The starting design is a nanobody modelled against an antibiotic biosynthesis monooxygenase from Bacteroidota.

Target sequence: MIVRLVKLRFRESEIPSFLNNFEKVKSDIRAFKGCLYLELLKDAEDPSIFFTHSHWESDEALQGYRNSDLFKGIWANTKPKFSGKPEAWSTNSLDKQV

Starting nanobody: QVQLQESGGGLVQPGGSLRLSCAASGFKISDYELYWVRQAPEKGLEWVSTITPDGGPQYYADSVKGRFTVSRDNAKNTLYLQMNSLKPEDAAQYYCAKDGDSYYSPGMDYRGQGTQVTVSS

Predicted structure:
Amino acid sequence: MIVRLVKLRFRESEIPSFLNNFEKVKSDIRAFKGCLYLELLKDAEDPSIFFTHSHWESDEALQGYRNSDLFKGIWANTKPKFSGKPEAWSTNSLDKQV
Amino acid sequence: QVQLQESGGGLVQPGGSLRLSCAASGFKISDYELYWVRQAPEKGLEWVSTITPDGGPQYYADSVKGRFTVSRDNAKNTLYLQMNSLKPEDAAQYYCAKDGDSYYSPGMDYRGQGTQVTVSS
């Protein structure tokens, strides 16, 4: 299982349109083959910073999504709204407490 | 050196059409994602359209879908925006923008001077 974190920083003027687009596409992402979890996070202090937190069955499932027409459409809509470089981490769950 | 120059703006009545051009130099437009963005006086920059590298799809903001069409002419190294059924809300300074050369660049490293679109009855 891959835990994927993506940090995004937006121009303030584009935040409402980003959130609106996420509302439109979130179900399609969550339903994508091999997607196990999806969450949009807002930084507690900086209103321009957001994170997507997602879980994927495998790296192959994640790369299948990242190469899909779904992802390409989402990224083409989202990328021009950034005010800073996106950052991403693909991690393995090492120790989980519930 | 990378340069983008927008043209084709002007005054049009509601329901009218305009075609904007973006002449590019210093790079091949076929190799890059290119964007149209606009800025109205009371708003920040608003994304309008994306055209992907040669053979790829085009994407549009909800506010312009079905009315605007982005295209390119690789031989002229020129990006176009065909704007139909124009509304007063479309009045803005329009810019074309180029994605950066690096994977980690923000989505709009370069932008032209813009061209003004005015829609009035």
């Amino acid at each position: 299982m891959i835990v994927r974190l993506v940090k995004l920083r937006f121009r303030e003027s584009e935040i409402p349109s980003f959130l609106n687009n996420f509302e439109k596409v979130k179900s399609d992402i969550r339903a994508f083959k091999g997607c196990l979890y999806l969450e949009l996070l807002k930084d507690a202090e900086d209103p321009s910073i957001f994170f997507t937190h997602s879980h994927w069955e495998s790296d192959e499932a994640l790369q299948g999504y990242r190469n899909s027409d779904l992802f390409k459409g989402i990224w083409a809509n989202t990328k021009p709204k950034f005010s800073g470089k996106p950052e991403a981490w693909s991690t393995n769950s090492l120790d989980k407490q519930v | 050196q990378v340069q983008l120059q927008e043209s084709g703006g002007g005054l049009v009545q509601p329901g009218g059409s305009l075609r904007l051009s973006c002449a590019a130099s210093g790079f091949k437009i076929s190799d890059y994602e290119l964007y149209w963005v606009r800025q109205a006086p009371e708003k920040g920059l608003e994304w309008v359209s994306t055209i992907t590298p040669d053979g790829g799809p085009q994407y549009y903001a909800d506010s312009v879908k079905g009315r605007f069409t982005v295209s390119r002419d690789n031989a002229k190294n020129t990006l176009y925006l065909q704007m139909n059924s124009l509304k007063p809300e479309d009045a803005a300074q329009y810019y074309c923008a180029k994605d950066g050369d690096s994977y980690y660049s923000p989505g709009m490293d370069y932008r032209g001077q813009g061209t003004q679109v005015t829609v009035s009855s």

Residues are numbered sequentially along each chain, without an antibody numbering scheme. All structures and outcomes here are computed, and none has been checked by experiment.

The nanobody uses both its framework and its three binding loops, CDR1 to CDR3. Its Glu33 and Asp99 form salt bridges with target Lys79, while its Tyr35 rests against target Pro80. In CDR2, Thr50 and Tyr59 meet the target helix around Ala76. In CDR3, Tyr103, Tyr104 and Pro106 reach target Arg66, Lys85 and Gly84, respectively. Framework Leu45 and Trp47 lie against target Arg11 and the Pro80 region, and framework Asp62 pairs with target Lys24. Each round changes the parent sequence, meaning the best design so far.

## Round 1

Problem: What happens with Y35L in CDR1 and P106F in CDR3?

Solution: Predicted affinity is higher, and both changes enter the parent sequence. Leu35 rests against target Pro80 as the tyrosine did, while Phe106 gives up proline's contact with target Gly84 and finds no steady partner. The nanobody shifts, bringing its Tyr103 against target Lys79 and its Tyr104 against target Phe82 and Gly84, though its Thr50 loses a hydrogen bond to target Ala76. This round cannot apportion the credit.

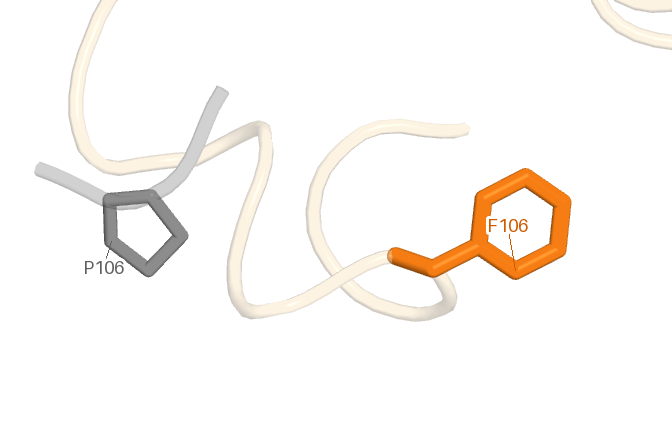
P106F, with the old binder laid onto the new pose, the old side chain gray and the new orange; target residues, elsewhere blue, are too distant to draw. The close-ups each come from a single predicted structure, whose polar contacts are dashed; the text counts only contacts that most of the models share.

## Round 2

Problem: How does the design fare with Y59L in CDR2 and D101L in CDR3?

Solution: Predicted affinity is far lower, so the parent sequence stays. Tyr59 lies against target Gly73 and Ala76, small residues that plausibly suit a flat ring, while Asp101 has no steady contact. The variant cannot be placed reliably on the target, and either change could be responsible.

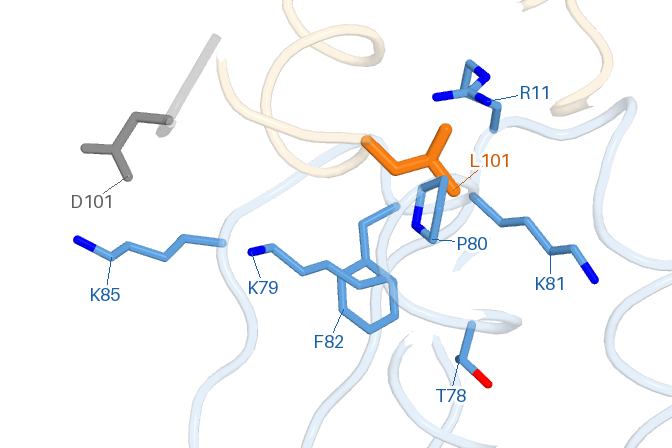
D101L laid onto the parent's pose, with target Arg11, Thr78 to Phe82, and Lys85.

## Round 3

Problem: What follows from Y103Q and Y104S, side by side in CDR3?

Solution: The pair is dropped, with much lower predicted affinity. In the parent, Tyr103 leans on target Lys79 and Tyr104 covers target Phe82, Gly84, Lys85 and Pro86. The variant has no dependable pose, perhaps because smaller polar side chains cannot replace that aromatic surface.

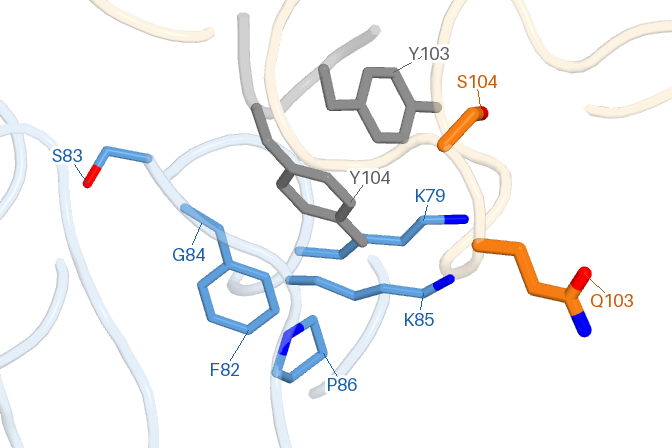
Y103Q and Y104S laid onto the parent's pose, with target Lys79 and Phe82 to Pro86.

## Round 4

Problem: What does G107W do in CDR3?

Solution: It sharply lowers predicted affinity and is not kept. Gly107 has no steady target contact, yet with tryptophan the nanobody's placement becomes uncertain. Glycine fits tight spaces and allows unusual backbone angles, and the loop may need either property.

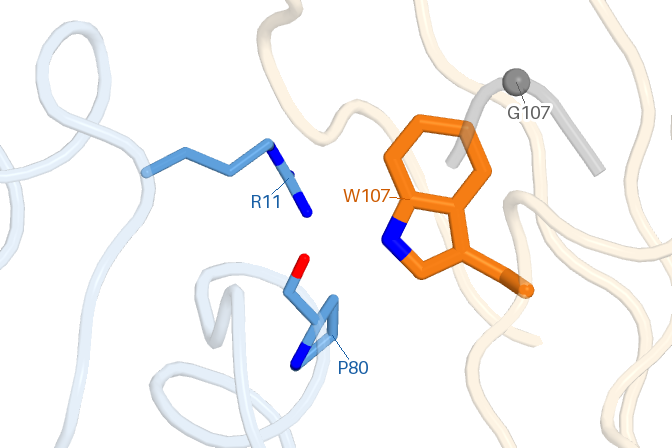
G107W laid onto the parent's pose, with target Arg11 and Pro80.

## Round 5

Problem: E33F trades a CDR1 charge for an aromatic ring, with what result?

Solution: Predicted affinity is far higher, and E33F joins the parent sequence. The salt bridge from Glu33 to target Lys79 disappears, and Phe33 makes no steady contact. The pose shifts, however, adding backbone hydrogen bonds from binder Leu45 to target Arg11 and from binder Ser102 to target Lys79. Binder Tyr103 moves its packing from target Lys79 to Lys72, and binder Tyr104 leaves target Phe82 and Gly84. The benefit seems indirect: releasing the salt bridge may let CDR3 settle more favorably.

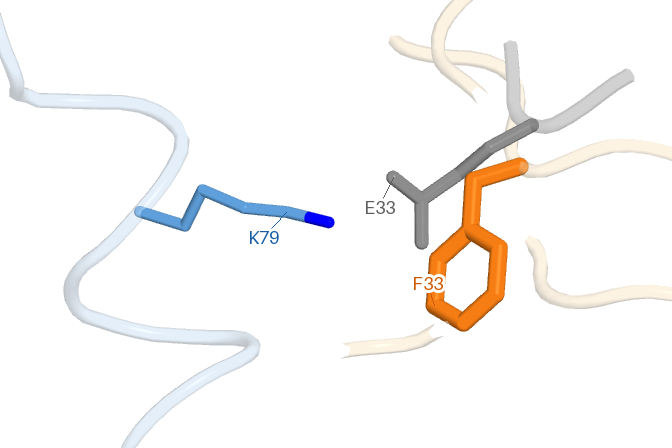
E33F with target Lys79.

## Round 6

Problem: What if L35Y restores the CDR1 tyrosine while Y104D puts an acid in CDR3?

Solution: Predicted affinity is far lower, and neither change is kept. Tyr35 presses against target Pro80, which Leu35 now only grazes. In the parent's new pose, Tyr104 lies against target Arg66 and Phe71 and hydrogen bonds to Asn67 and the Arg66 backbone. Asp104 merely brushes target Arg66, Lys85 and Pro86. Target Ala76 regains its bond to binder Thr50 but loses contact with binder Tyr103. Both changes may contribute.

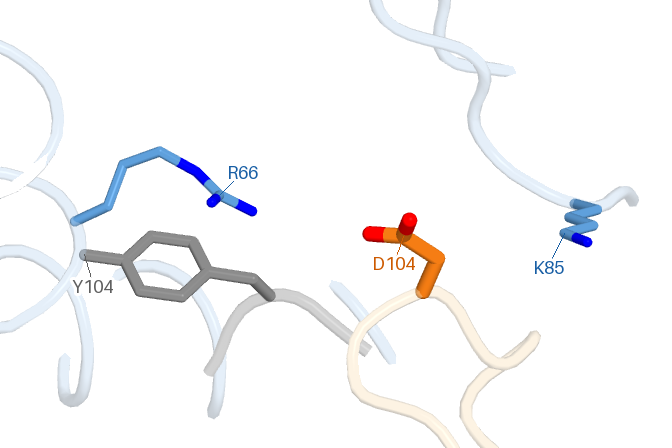
Y104D, with the old binder laid onto the new pose, beside target Arg66 and Lys85.

## Round 7

Problem: How does L35Y in CDR1 fare alone?

Solution: It gives much lower predicted affinity, so leucine stays. Tyrosine makes fuller contact with target Pro80, and binder Phe33 and Thr50 gain contacts with target Ala76. But binder Ser102 and Tyr103 lose their backbone hydrogen bonds to target Lys79 and Trp75, respectively, and Tyr103 leaves target Lys72. The larger side chain apparently gains local contact at the expense of a more valuable CDR3 fit.

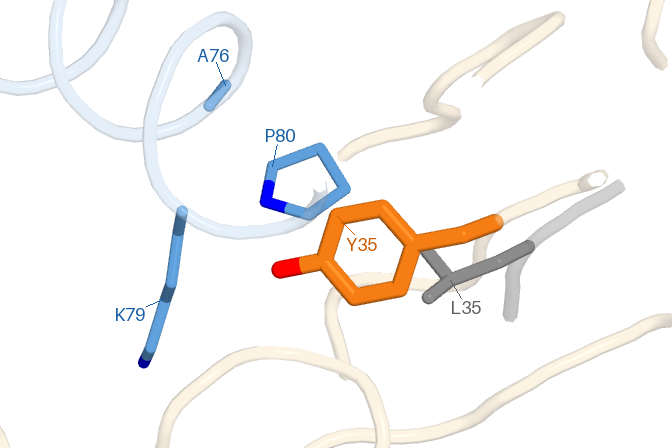
L35Y with target Ala76, Lys79 and Pro80.

## Round 8

Problem: What comes of combining D101L and G107W in CDR3?

Solution: The parent sequence stands, as predicted affinity is far lower. Neither original residue steadily touches the target, and the variant has no trustworthy pose, so contacts offer no explanation. Round 4 suggests that the tryptophan could suffice.

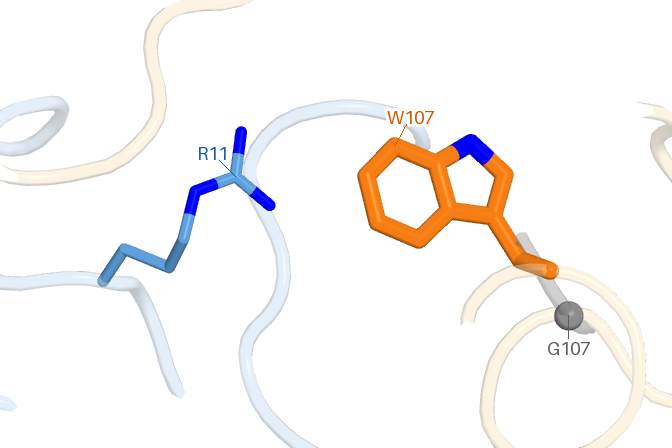
G107W laid onto the parent's pose, with target Arg11.

## Round 9

Problem: How does CDR3 respond to the small addition made by G100S?

Solution: Predicted affinity is much lower, and glycine is retained. Gly100 has no lasting target contact, but the serine variant cannot be positioned with confidence. Even a small side chain may crowd the loop or restrict its backbone here.

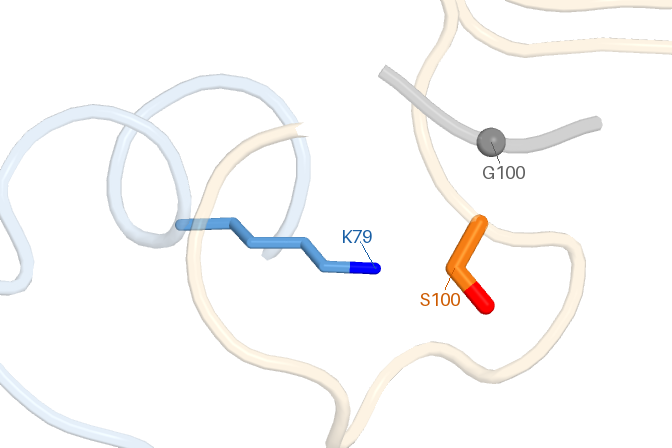
G100S with target Lys79.

## Round 10

Problem: What is the effect of L35Y in CDR1 with D101L in CDR3?

Solution: Far lower predicted affinity rules out the pair. Leu35 only skims target Pro80, Asp101 has no regular partner, and the variant's pose is unresolved. Since L35Y is costly alone, this says little about D101L.

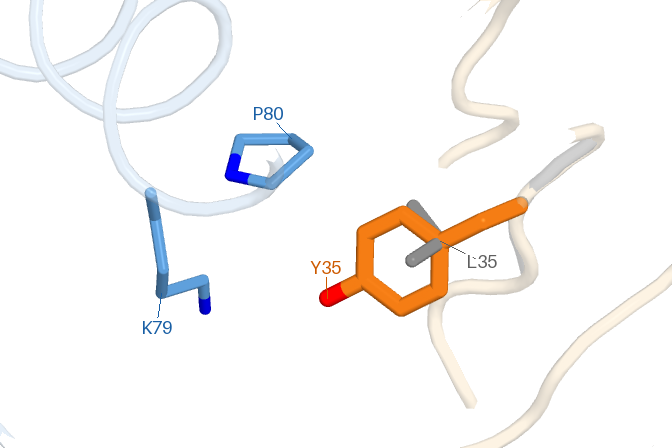
L35Y laid onto the parent's pose, with target Lys79 and Pro80.

## Round 11

Problem: Where do P57L in CDR2 and G107W in CDR3 lead?

Solution: They lead to much lower predicted affinity and are discarded. Neither Pro57 nor Gly107 steadily contacts the target, and no reliable pose emerges. G107W could account for the loss, leaving the role of Pro57 open.

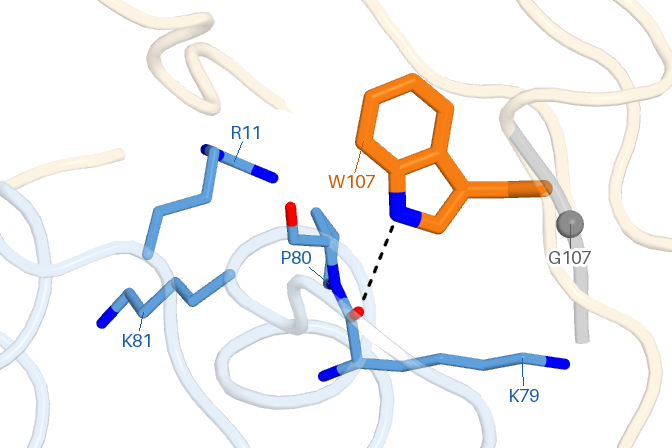
G107W with target Arg11, Lys79, Pro80 and Lys81.

## Round 12

Problem: What happens when S105D adds a negative charge to CDR3?

Solution: Predicted affinity ends up far lower, so serine stays. Ser105 makes a backbone hydrogen bond with target Lys79, whereas the variant's placement is uncertain. An acid near lysine might seem attractive, but aspartate's charge or size may disturb the close approach that this bond requires.

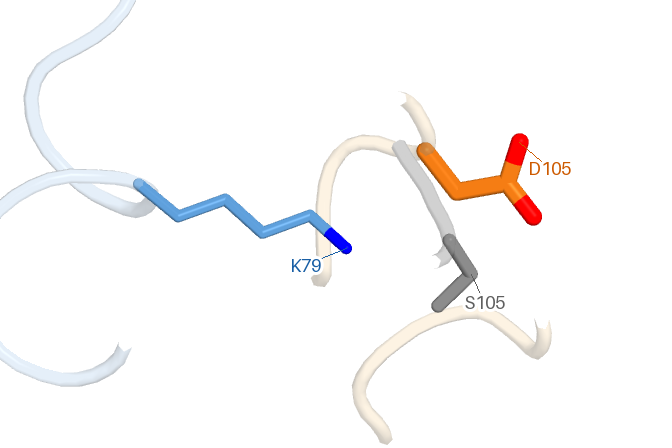
S105D with target Lys79.

## Round 13

Problem: What does G107W alone do in CDR3 now that the parent sequence carries Phe33?

Solution: Again predicted affinity is much lower, and the change is rejected. Gly107 still has no steady contact, and the variant has no convincing pose. The apparent need for space or flexibility here outlasts the shift in round 5.

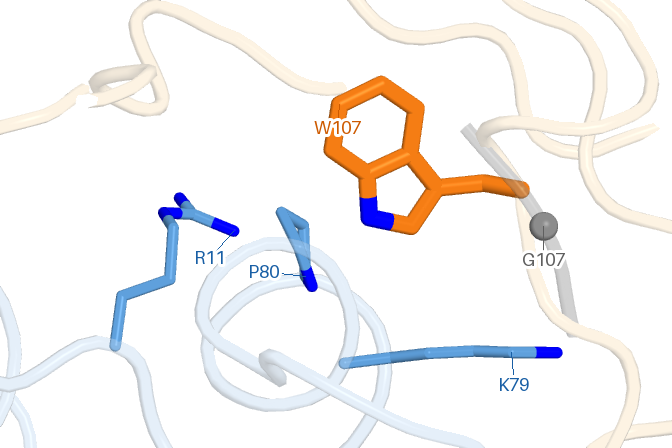
G107W with target Arg11, Lys79 and Pro80.

## Round 14

Problem: How do L35Y in CDR1 and G55D in CDR2 perform together?

Solution: With predicted affinity far lower, neither is adopted. Leu35 lightly touches target Pro80, Gly55 has no steady contact, and the variant cannot be placed dependably. The cost of L35Y masks any effect of G55D.

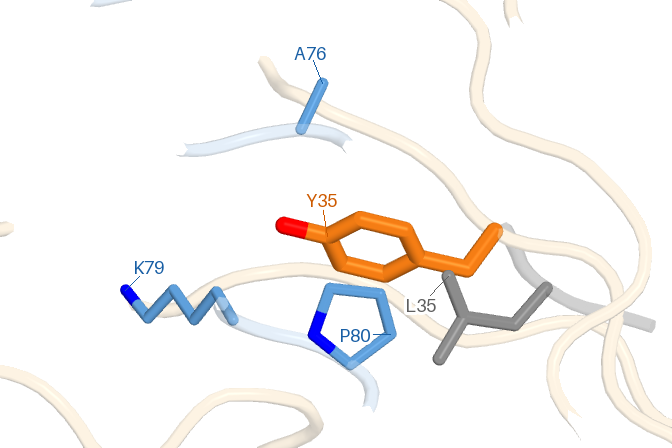
L35Y with target Ala76, Lys79 and Pro80.

## Round 15

Problem: What results when F106L swaps one hydrophobic CDR3 side chain for another?

Solution: Leucine gives much lower predicted affinity, so phenylalanine remains. Although Phe106 has no steady partner in round 1, it now lies against the target loop at Phe82, Gly84, Lys85 and Pro86. The variant's pose is uncertain, and leucine probably lacks the broad, flat face needed to cover this patch.

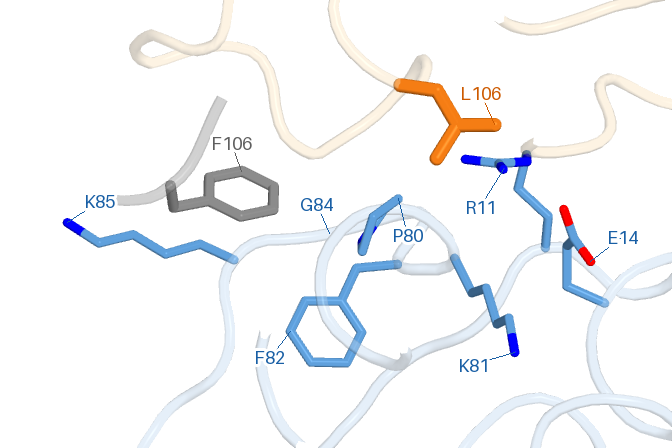
F106L laid onto the parent's pose, with target residues including Pro80, Phe82, Gly84 and Lys85.

## Round 16

Problem: What if D54G removes an acid from CDR2 while S102D adds one to CDR3?

Solution: Predicted affinity is far lower, leaving the parent sequence unchanged. Asp54 has no steady contact, while Ser102 makes a backbone hydrogen bond with target Lys79. Disturbing that bond is a plausible cause, but there is no reliable pose and neither change is tested alone.

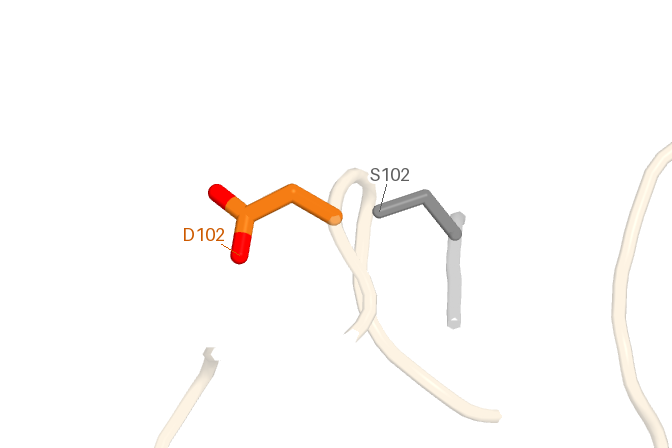
S102D, with no target residue near enough to draw.

## Round 17

Problem: How does the CDR3 pairing of S102D and G107W turn out?

Solution: It is set aside for much lower predicted affinity. The changes replace a serine bonded to target Lys79 and a glycine with no steady partner, leaving the pose unresolved. G107W is damaging alone, so the share due to S102D is unknown.

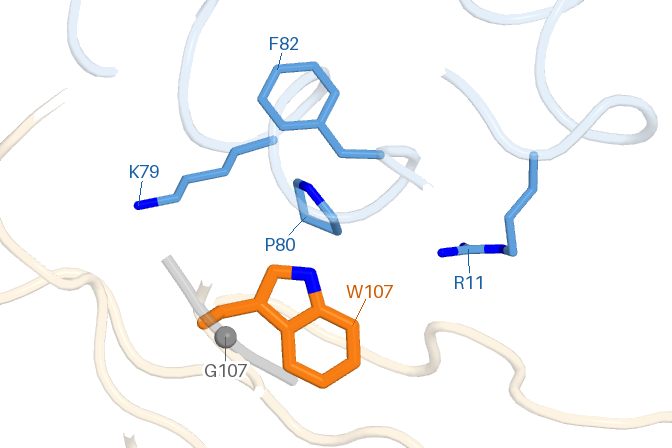
G107W with target Arg11, Lys79, Pro80 and Phe82.

## Round 18

Problem: What do Y103T and F106S, both in CDR3, bring?

Solution: They bring far lower predicted affinity and are not carried forward. Tyr103 rests against target Lys72 and Ala76, with backbone hydrogen bonds to Trp75 and Lys79, while Phe106 covers the target loop around Gly84. No credible pose remains, probably because small polar residues cannot fill the space these rings occupy.

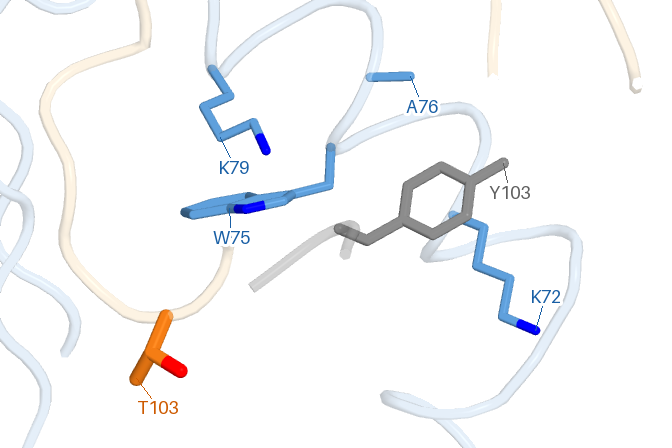
Y103T laid onto the parent's pose, with target Lys72, Trp75, Ala76 and Lys79.

## Round 19

Problem: How does the design respond to Y104N and M108I in CDR3?

Solution: Predicted affinity is much lower, and the parent sequence holds. Tyr104 engages target Arg66, Asn67 and Phe71, whereas Met108 only grazes target Arg11 and Pro80. The variant cannot be placed reliably. Asparagine may lack tyrosine's reach and surface, though isoleucine could also contribute.

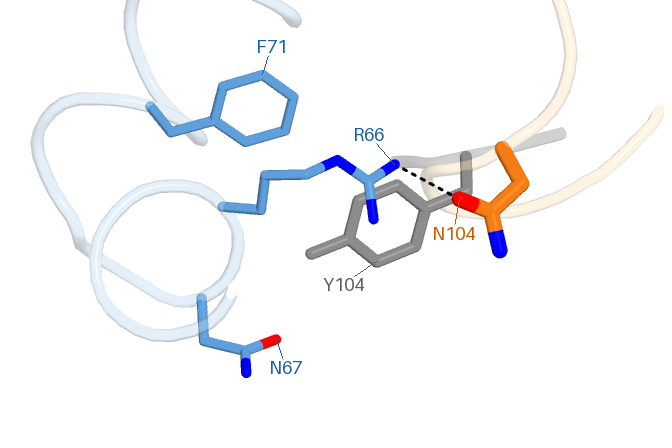
Y104N with target Arg66, Asn67 and Phe71.

## The resulting design

The best design carries E33F, Y35L and P106F. Its predicted affinity is far higher than that of the start, and its interface is modelled with moderate confidence.

Final nanobody: QVQLQESGGGLVQPGGSLRLSCAASGFKISDYFLLWVRQAPEKGLEWVSTITPDGGPQYYADSVKGRFTVSRDNAKNTLYLQMNSLKPEDAAQYYCAKDGDSYYSFGMDYRGQGTQVTVSS

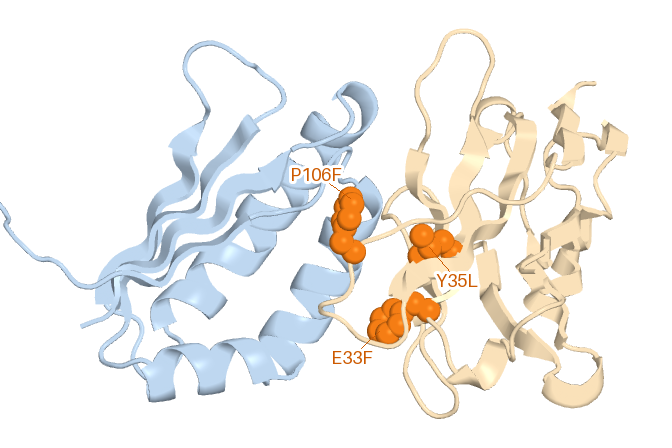
The whole final complex, with the target pale blue, the binder pale orange and the side chains that differ from the start as orange spheres.

## What this target wants

The predictions favor a CDR3 fitted around target Lys79, with a salt bridge from binder Asp99 and backbone hydrogen bonds from binder Ser102, Tyr103 and Ser105. Aromatic rings cover the nearby surface: Tyr103 at target Lys72 and Ala76, Tyr104 at target Arg66 and Phe71, and Phe106 on the target loop from Phe82 to Pro86. The case is clearest for Phe106, since the tyrosines are changed only in pairs of changes. Binder Leu45, Trp47 and Tyr59 add packing and Asp62 a salt bridge, though none is tested alone.

In CDR1, the predictions prefer phenylalanine to glutamate at 33 and leucine to tyrosine at 35, even though each touches the target less. They argue against serine at binder position 100, aspartate at 105, leucine at 106 and tryptophan at 107. Overall, they favor keeping the CDR3 rings and the small residues among them, which appear to let the loop fit this surface.